The starting design is a 67-residue minibinder that lays two helices against an SCP2 domain-containing protein from Chytridiomycetes.

Target sequence: MSVDVAGFQSSAVFSEIKAGIDAADQAKKDAIAKKAKAVFQFDVKNSSGTVQTWTLNLKNDVGVAPAAPASKPDIVISISDKDFVDLAAGKLNGQKAFMGGKLKIKGNMMLATKLDAILKDLKPKSKL

Starting binder: SNEEEEEARRILRRFFSLAKEFLREEGVSLAEAIRQAREQAFEVYVVFAKPSPELREKMLRFARRLQ

In silico complex, binder last:
Amino acid sequence: MSVDVAGFQSSAVFSEIKAGIDAADQAKKDAIAKKAKAVFQFDVKNSSGTVQTWTLNLKNDVGVAPAAPASKPDIVISISDKDFVDLAAGKLNGQKAFMGGKLKIKGNMMLATKLDAILKDLKPKSKL
Amino acid sequence: SNEEEEEARRILRRFFSLAKEFLREEGVSLAEAIRQAREQAFEVYVVFAKPSPELREKMLRFARRLQ
Repeated sequence: MSVDVAGFQSSAVFSEIKAGIDAADQAKKDAIAKKAKAVFQFDVKNSSGTVQTWTLNLKNDVGVAPAAPASKPDIVISISDKDFVDLAAGKLNGQKAFMGGKLKIKGNMMLATKLDAILKDLKPKSKL
Repeated sequence: SNEEEEEARRILRRFFSLAKEFLREEGVSLAEAIRQAREQAFEVYVVFAKPSPELREKMLRFARRLQ
């Protein structure tokens, strides 16, 4: 199922994550779920003011969905569409984004530090 | 520099406050929430800010005093 949402540049980022998950066999998905044991919610706001939620489930049903999680998330990350793309591209410093109010984190912040390593495992032939 | 240290302290206070609030919401006692939040805030700060060794050591001592 596609995770692309019209009007959001962040769709490309989540599509890459989904592609990595779809390419992983079940053993690899299980290993990722054991390592993370968390549900990540991303609330992304585009230039029109529309907020779109993506969920990255790395707990019990490994996957990405362009929707709110079925269960309570362990971390919620709120950011603008442009800033998320810039952050993923390395054009925006995460510390400055957080202190400047561009990136808001609620919940278990330690999970954000694990995401990069987990995503590298999901993309065996490329870097995130 | 003093500006760099002030920024680091601001970041640590914010991370600490968010971590403590989350732990309290999860039912962790106040004393334990403070202890865990100090560790979590410092660890997240190091990952995000990538401070120099000297700044890192100063901020570790600062984080241990957070309440």

Every structure and binding outcome here comes from computation, not experiment.

On binder helix 1, R10, I11, R14, F15 and L18 cover a largely hydrophobic patch made of target Q95, F98, M99 and M109, while F22 rests on the target loop at G107 and N108. Helix 2 sets Q40, E43, V44 and V47 against target M109, M110 and T113. Each variant makes one mutation in the working design, the best binder so far.

## Variant 1: F22L

Binder F22 lies against target G107 and N108. F22L likely disfavors complex formation and is dropped. No reliable pose emerges, so we can only infer that a broad ring covers this loop better than leucine does.

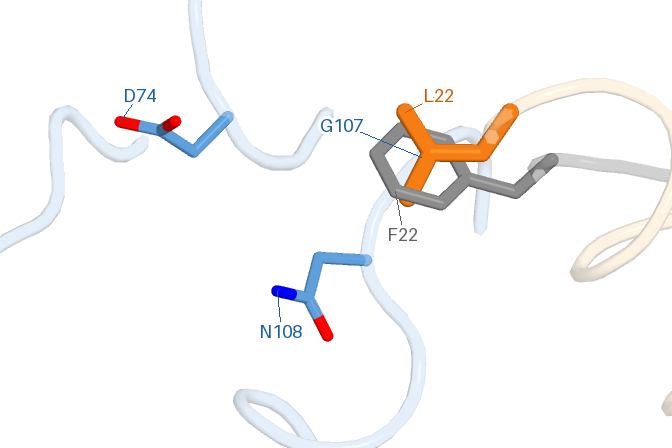
F22L near target D74, G107 and N108, with the old side chain gray, the new one orange and target residues blue. These views use one predicted model apiece and draw its polar contacts as dashes; the text counts only contacts that most of the models share.

## Variant 2: R14Q

Binder R14, on helix 1, leans on target F98 and M99. With R14Q, the binder is predicted to underperform the working design, so arginine stays. The variant cannot be placed with confidence; glutamine may lack the necessary reach.

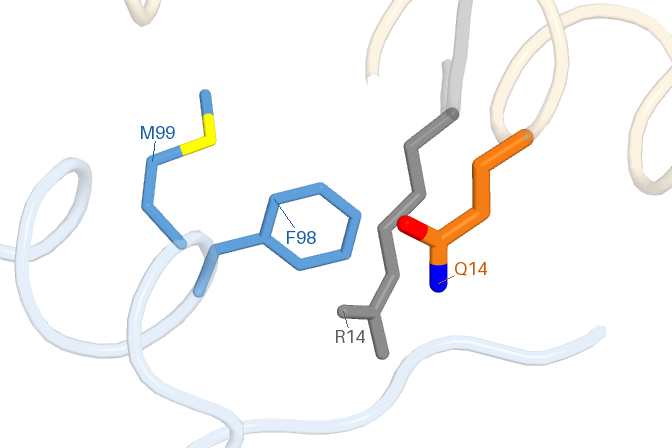
R14Q beside target F98 and M99.

## Variant 3: F48W

Binder F48, on helix 2, only grazes target Q95. F48W behaves as an improved binder in the model and is carried forward.

Tryptophan contacts target G94, Q95, F98, A112 and T113. Binder L18 also gains target I105, while binder I11 loses Q95. The larger ring probably fills space that phenylalanine leaves open.

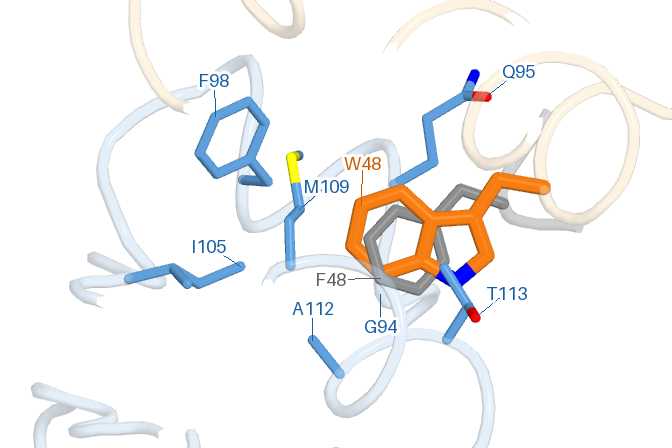
F48W among target G94, Q95, F98, A112 and T113.

## Variant 4: V44T

Binder V44, on helix 2, nestles among target M109, M110 and T113. V44T likely disfavors complex formation strongly and is discarded. There is no dependable pose, but threonine is close to valine in shape, which suggests a cost for putting a hydroxyl among methionines.

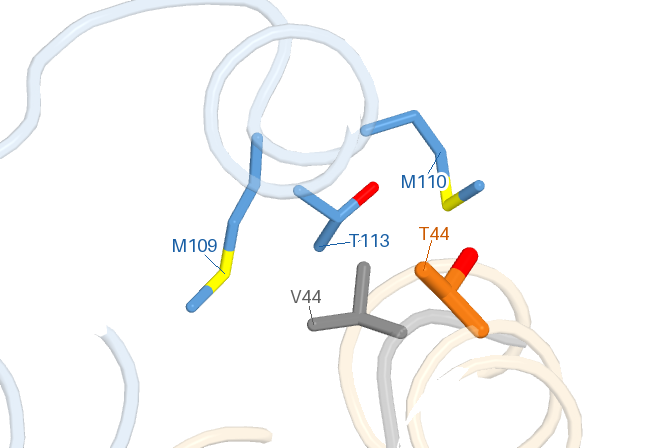
V44T laid onto the earlier pose, with target M109, M110 and T113.

## Variant 5: E26D

In the working design, E26 on helix 1 forms a salt bridge with target K72. With E26D, predicted binding falls far behind, so glutamate stays. The pose is uncertain. Aspartate keeps the charge but is one carbon shorter, so it may struggle to reach the lysine.

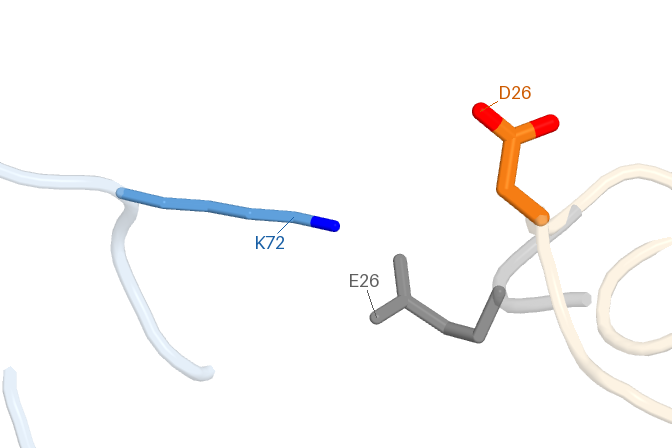
E26D laid onto the earlier pose, with target K72.

## Variant 6: R10H

Binder R10, on helix 1, now just brushes target M99. R10H behaves in the model as equivalent to the working design and is not adopted. Histidine settles against M99 without evident benefit, suggesting that this contact matters little.

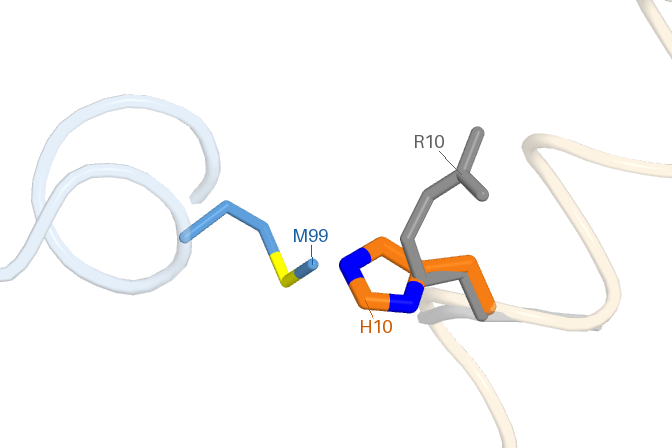
R10H beside target M99.

## Variant 7: I11M

Binder I11, on helix 1, touches target M99. I11M likely favors complex formation and joins the working design. Methionine keeps M99 and recovers contact with target Q95, probably because its longer, unbranched chain can span the distance between them.

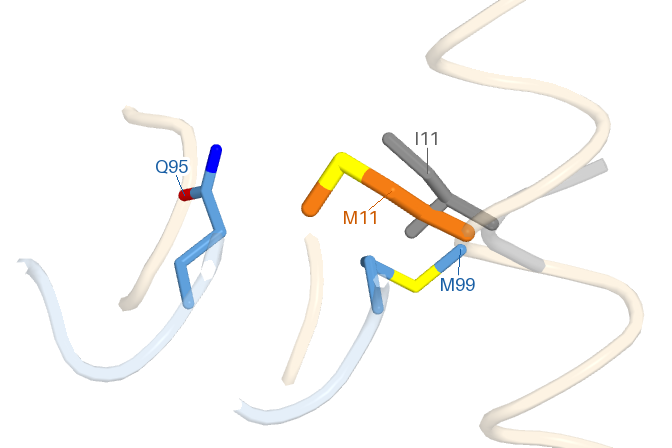
I11M with target Q95 and M99.

## Variant 8: R14N

Binder R14 now hydrogen bonds to the backbone of target F98 and M99 and lies along M99. With R14N, the binder is expected to underperform, and R14 is retained.

Asparagine touches F98 but makes neither hydrogen bond, and binder W48 loses a contact with target M109. As with glutamine, the side chain seems too short to do arginine's job.

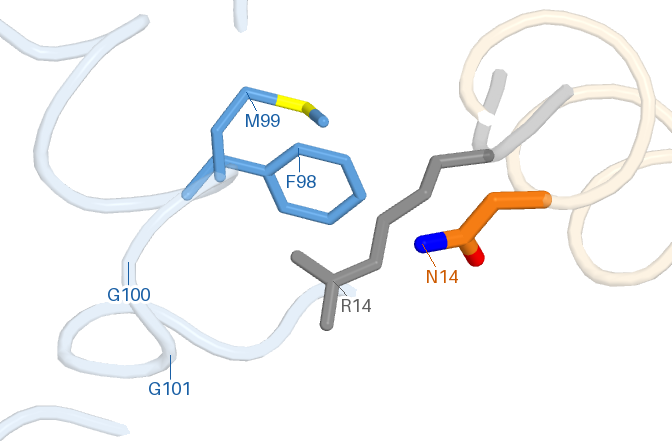
R14N with target F98, M99, G100 and G101.

## Variant 9: L18Q

Binder L18, on helix 1, makes nonpolar contact with target F98, I105 and M109. L18Q is modelled as an improved binder and is kept.

Glutamine still touches F98 and M109 and now hydrogen bonds to the backbone of I105, in a target strand. Binder F22 gains target K106, while binder W48 loses M109. A polar group can suit a hydrophobic patch when it finds a partner, and the strand backbone appears to supply one.

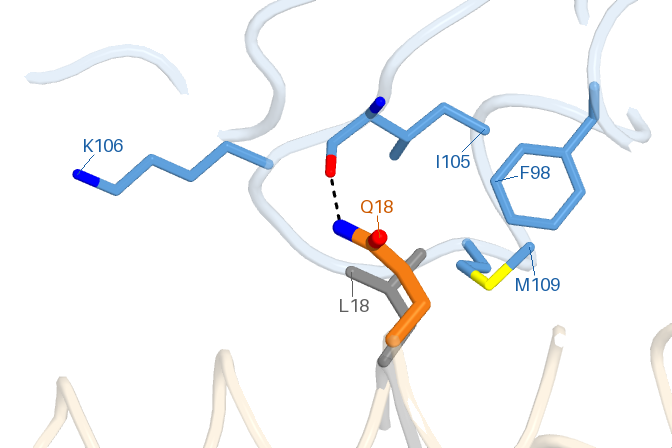
L18Q with target F98, I105, K106 and M109.

## Variant 10: M11A

Binder M11 spans target Q95 and M99. M11A likely disfavors complex formation by a wide margin, so methionine stays.

Alanine touches target F98 and M99 but not Q95. Binder R10 loses its contact with M99, and binder R14 its hydrogen bond there. The long side chain may help seat this whole stretch of helix.

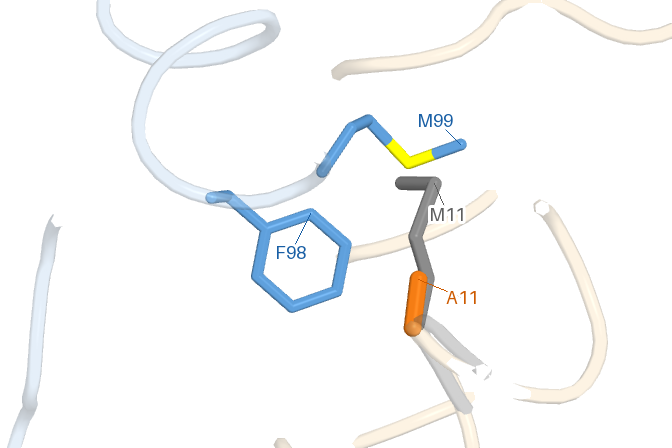
M11A with target F98 and M99, the old binder laid onto the new pose.

## Variant 11: Q40E

Binder Q40, on helix 2, makes only glancing contact with target N108. With Q40E, the binder is predicted to outperform the working design and replaces it. Glutamate hydrogen bonds to the backbone of target M109. That residue begins a helix, where exposed backbone NH groups plausibly welcome a negative charge.

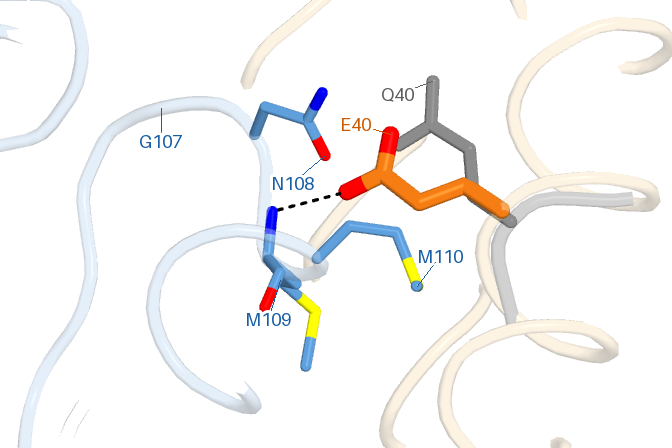
Q40E with target G107, N108, M109 and M110.

## Variant 12: F15L

Binder F15, on helix 1, presses on target F98, M99 and M109. F15L behaves as an improved binder in the calculation and is carried forward.

Leucine keeps only F98. Binder E40 gains packing against M109, and binder V47 against target M110. Meanwhile binder R14 loses its hydrogen bond to F98, and binder Q18 loses M109. These mixed changes do not clearly explain the gain; perhaps a smaller residue lets helix 2 settle closer.

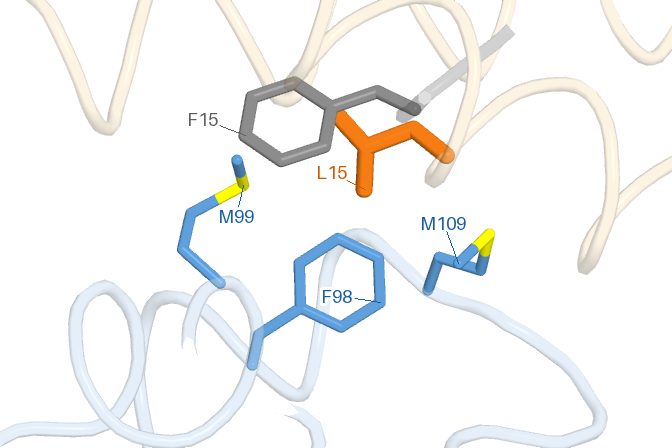
F15L with target F98, M99 and M109.

## Variant 13: M11S

Binder M11 still contacts target Q95 and M99. M11S likely disfavors complex formation and is set aside. Serine touches only M99, and binder R14 loses its hydrogen bond to that residue. Alanine causes these losses too, pointing to side-chain length as the shared problem.

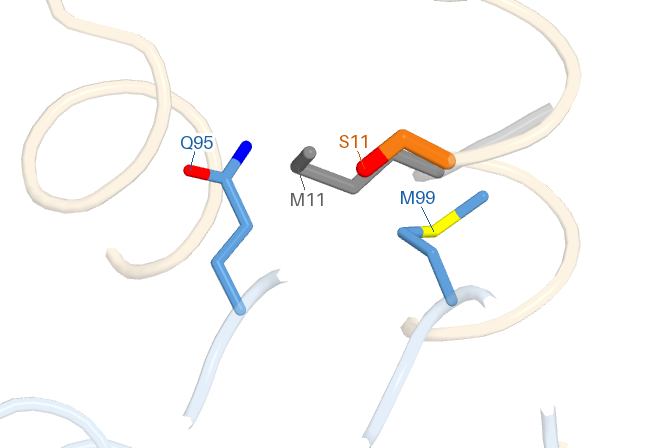
M11S with target Q95 and M99.

## Variant 14: V44T

This mutation returns in the updated working design, where V44 still meets target M109, M110 and T113. With V44T, the binder is predicted to underperform, and valine remains. Threonine holds only M109, consistent with a hydroxyl being poorly suited to this mostly nonpolar site.

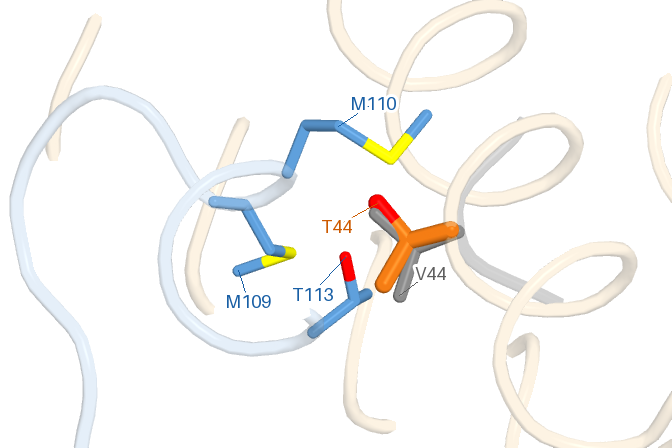
V44T with target M109, M110 and T113.

## Variant 15: V44L

V44L puts a larger nonpolar residue where binder V44 touches target M109, M110 and T113. The variant is modelled as a severely compromised binder and is dropped.

Leucine keeps the methionines but loses T113. Binder W48 gains target I105, yet binder E40 loses both its hydrogen bond and its packing with M109. The extra bulk probably disturbs how helix 2 sits.

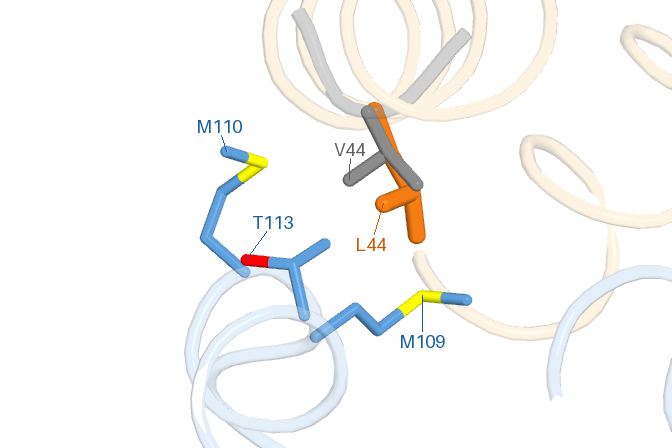
V44L with target M109, M110 and T113.

## Variant 16: W48L

Binder W48 covers target G94, Q95, F98, A112 and T113. W48L likely disfavors complex formation, so tryptophan stays.

Leucine touches target G94, F98 and L103, and its backbone hydrogen bonds to those of G94 and Q95, but it misses A112 and T113. On binder helix 1, Q18 trades target F98 for M109, F22 trades target K106 for N108, and E25 loses a salt bridge to K106. The large ring may hold the binder in register.

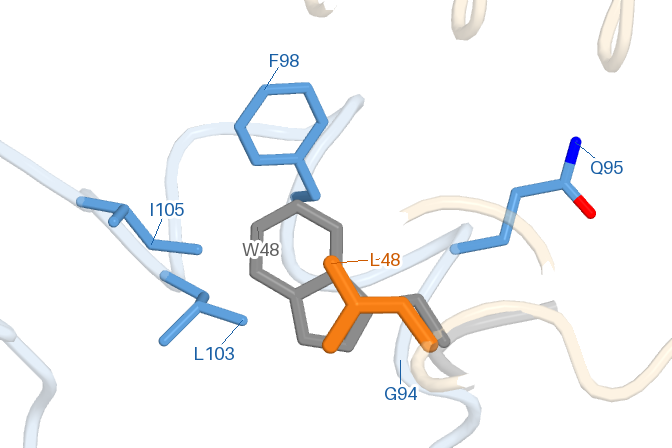
W48L with target G94, Q95, F98, L103 and I105, the old binder laid onto the new pose.

## Variant 17: V44H

V44H brings a polar ring to the site where binder V44 meets target M109, M110 and T113. The binder is computed to perform far below the working design, which keeps valine.

Histidine preserves those contacts, and binder Q18 gains M109, but binder E40 loses its hydrogen bond and packing there. As with leucine, a bigger residue at position 44 seems to cost its neighbor a good fit.

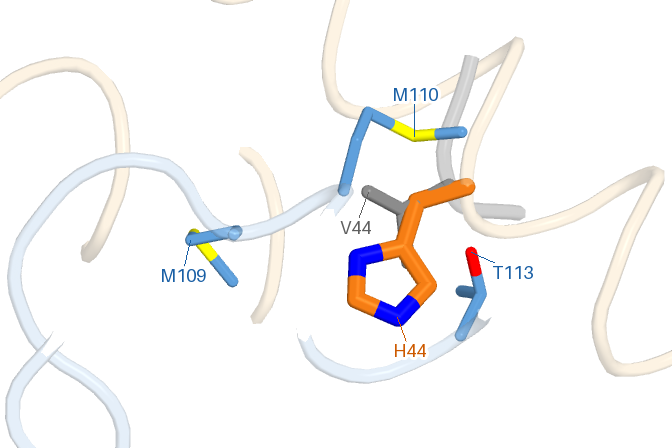
V44H with target M109, M110 and T113.

## Variant 18: Q18G

Binder Q18 rests on target F98 and hydrogen bonds to the backbone of target I105. Q18G behaves as a greatly compromised binder in the model and is not kept.

Glycine only skims target I105, K106, G107 and M109. Binder R10 gains a hydrogen bond to the target M99 backbone and binder E26 packs against target K72, while binder W48 loses target G94. The gains presumably cannot replace glutamine's interactions, and glycine may also destabilize the helix.

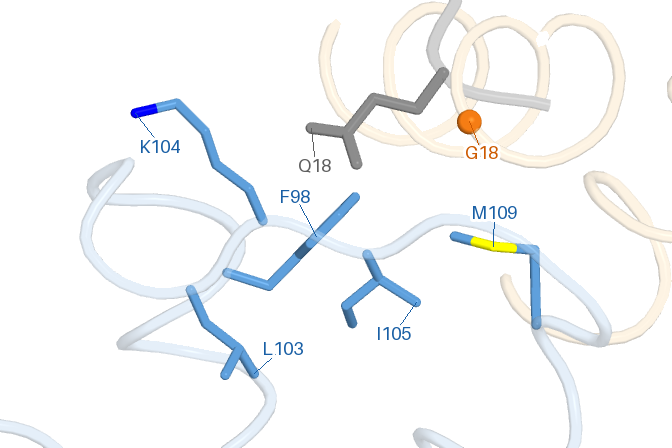
Q18G with target F98, L103, K104, I105 and M109.

## The final design and what the target favors

The best design overall is variant 12, which carries I11M, F15L, L18Q, Q40E and F48W. It is predicted to bind far better than the start, with a confidently modelled interface.

Final binder: SNEEEEEARRMLRRLFSQAKEFLREEGVSLAEAIRQAREEAFEVYVVWAKPSPELREKMLRFARRLQ

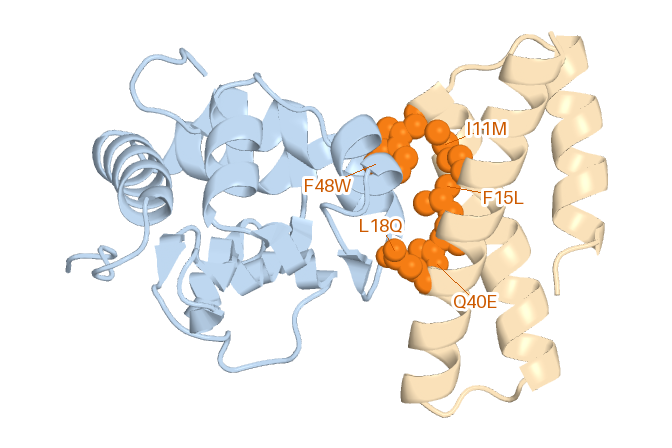
The final complex, with the target pale blue, the binder pale orange and side chains that differ from the start as orange spheres.

The predictions favor a hydrophobic center with each binder side chain sized to its place. That means tryptophan at 48 reaching from target G94 to T113, methionine at 11 across target Q95 and M99, leucine rather than phenylalanine at 15 on target F98, and compact valine at 44 against target M109, M110 and T113.

Around this center, they favor polar binder residues that reach the target backbone: R14 to M99, Q18 to I105 and E40 to M109. An aromatic ring at binder position 22 covers target K106 and G107, and glutamate at 26 pairs with target K72. Binder E25 pairs with K106, though no variant tests it directly, and position 10 accepts arginine or histidine.

The changes to avoid, by these predictions, are shortening the side chains at binder positions 11, 14, 18 or 26, replacing the rings at 22 or 48 with leucine, and adding bulk or polarity at 44.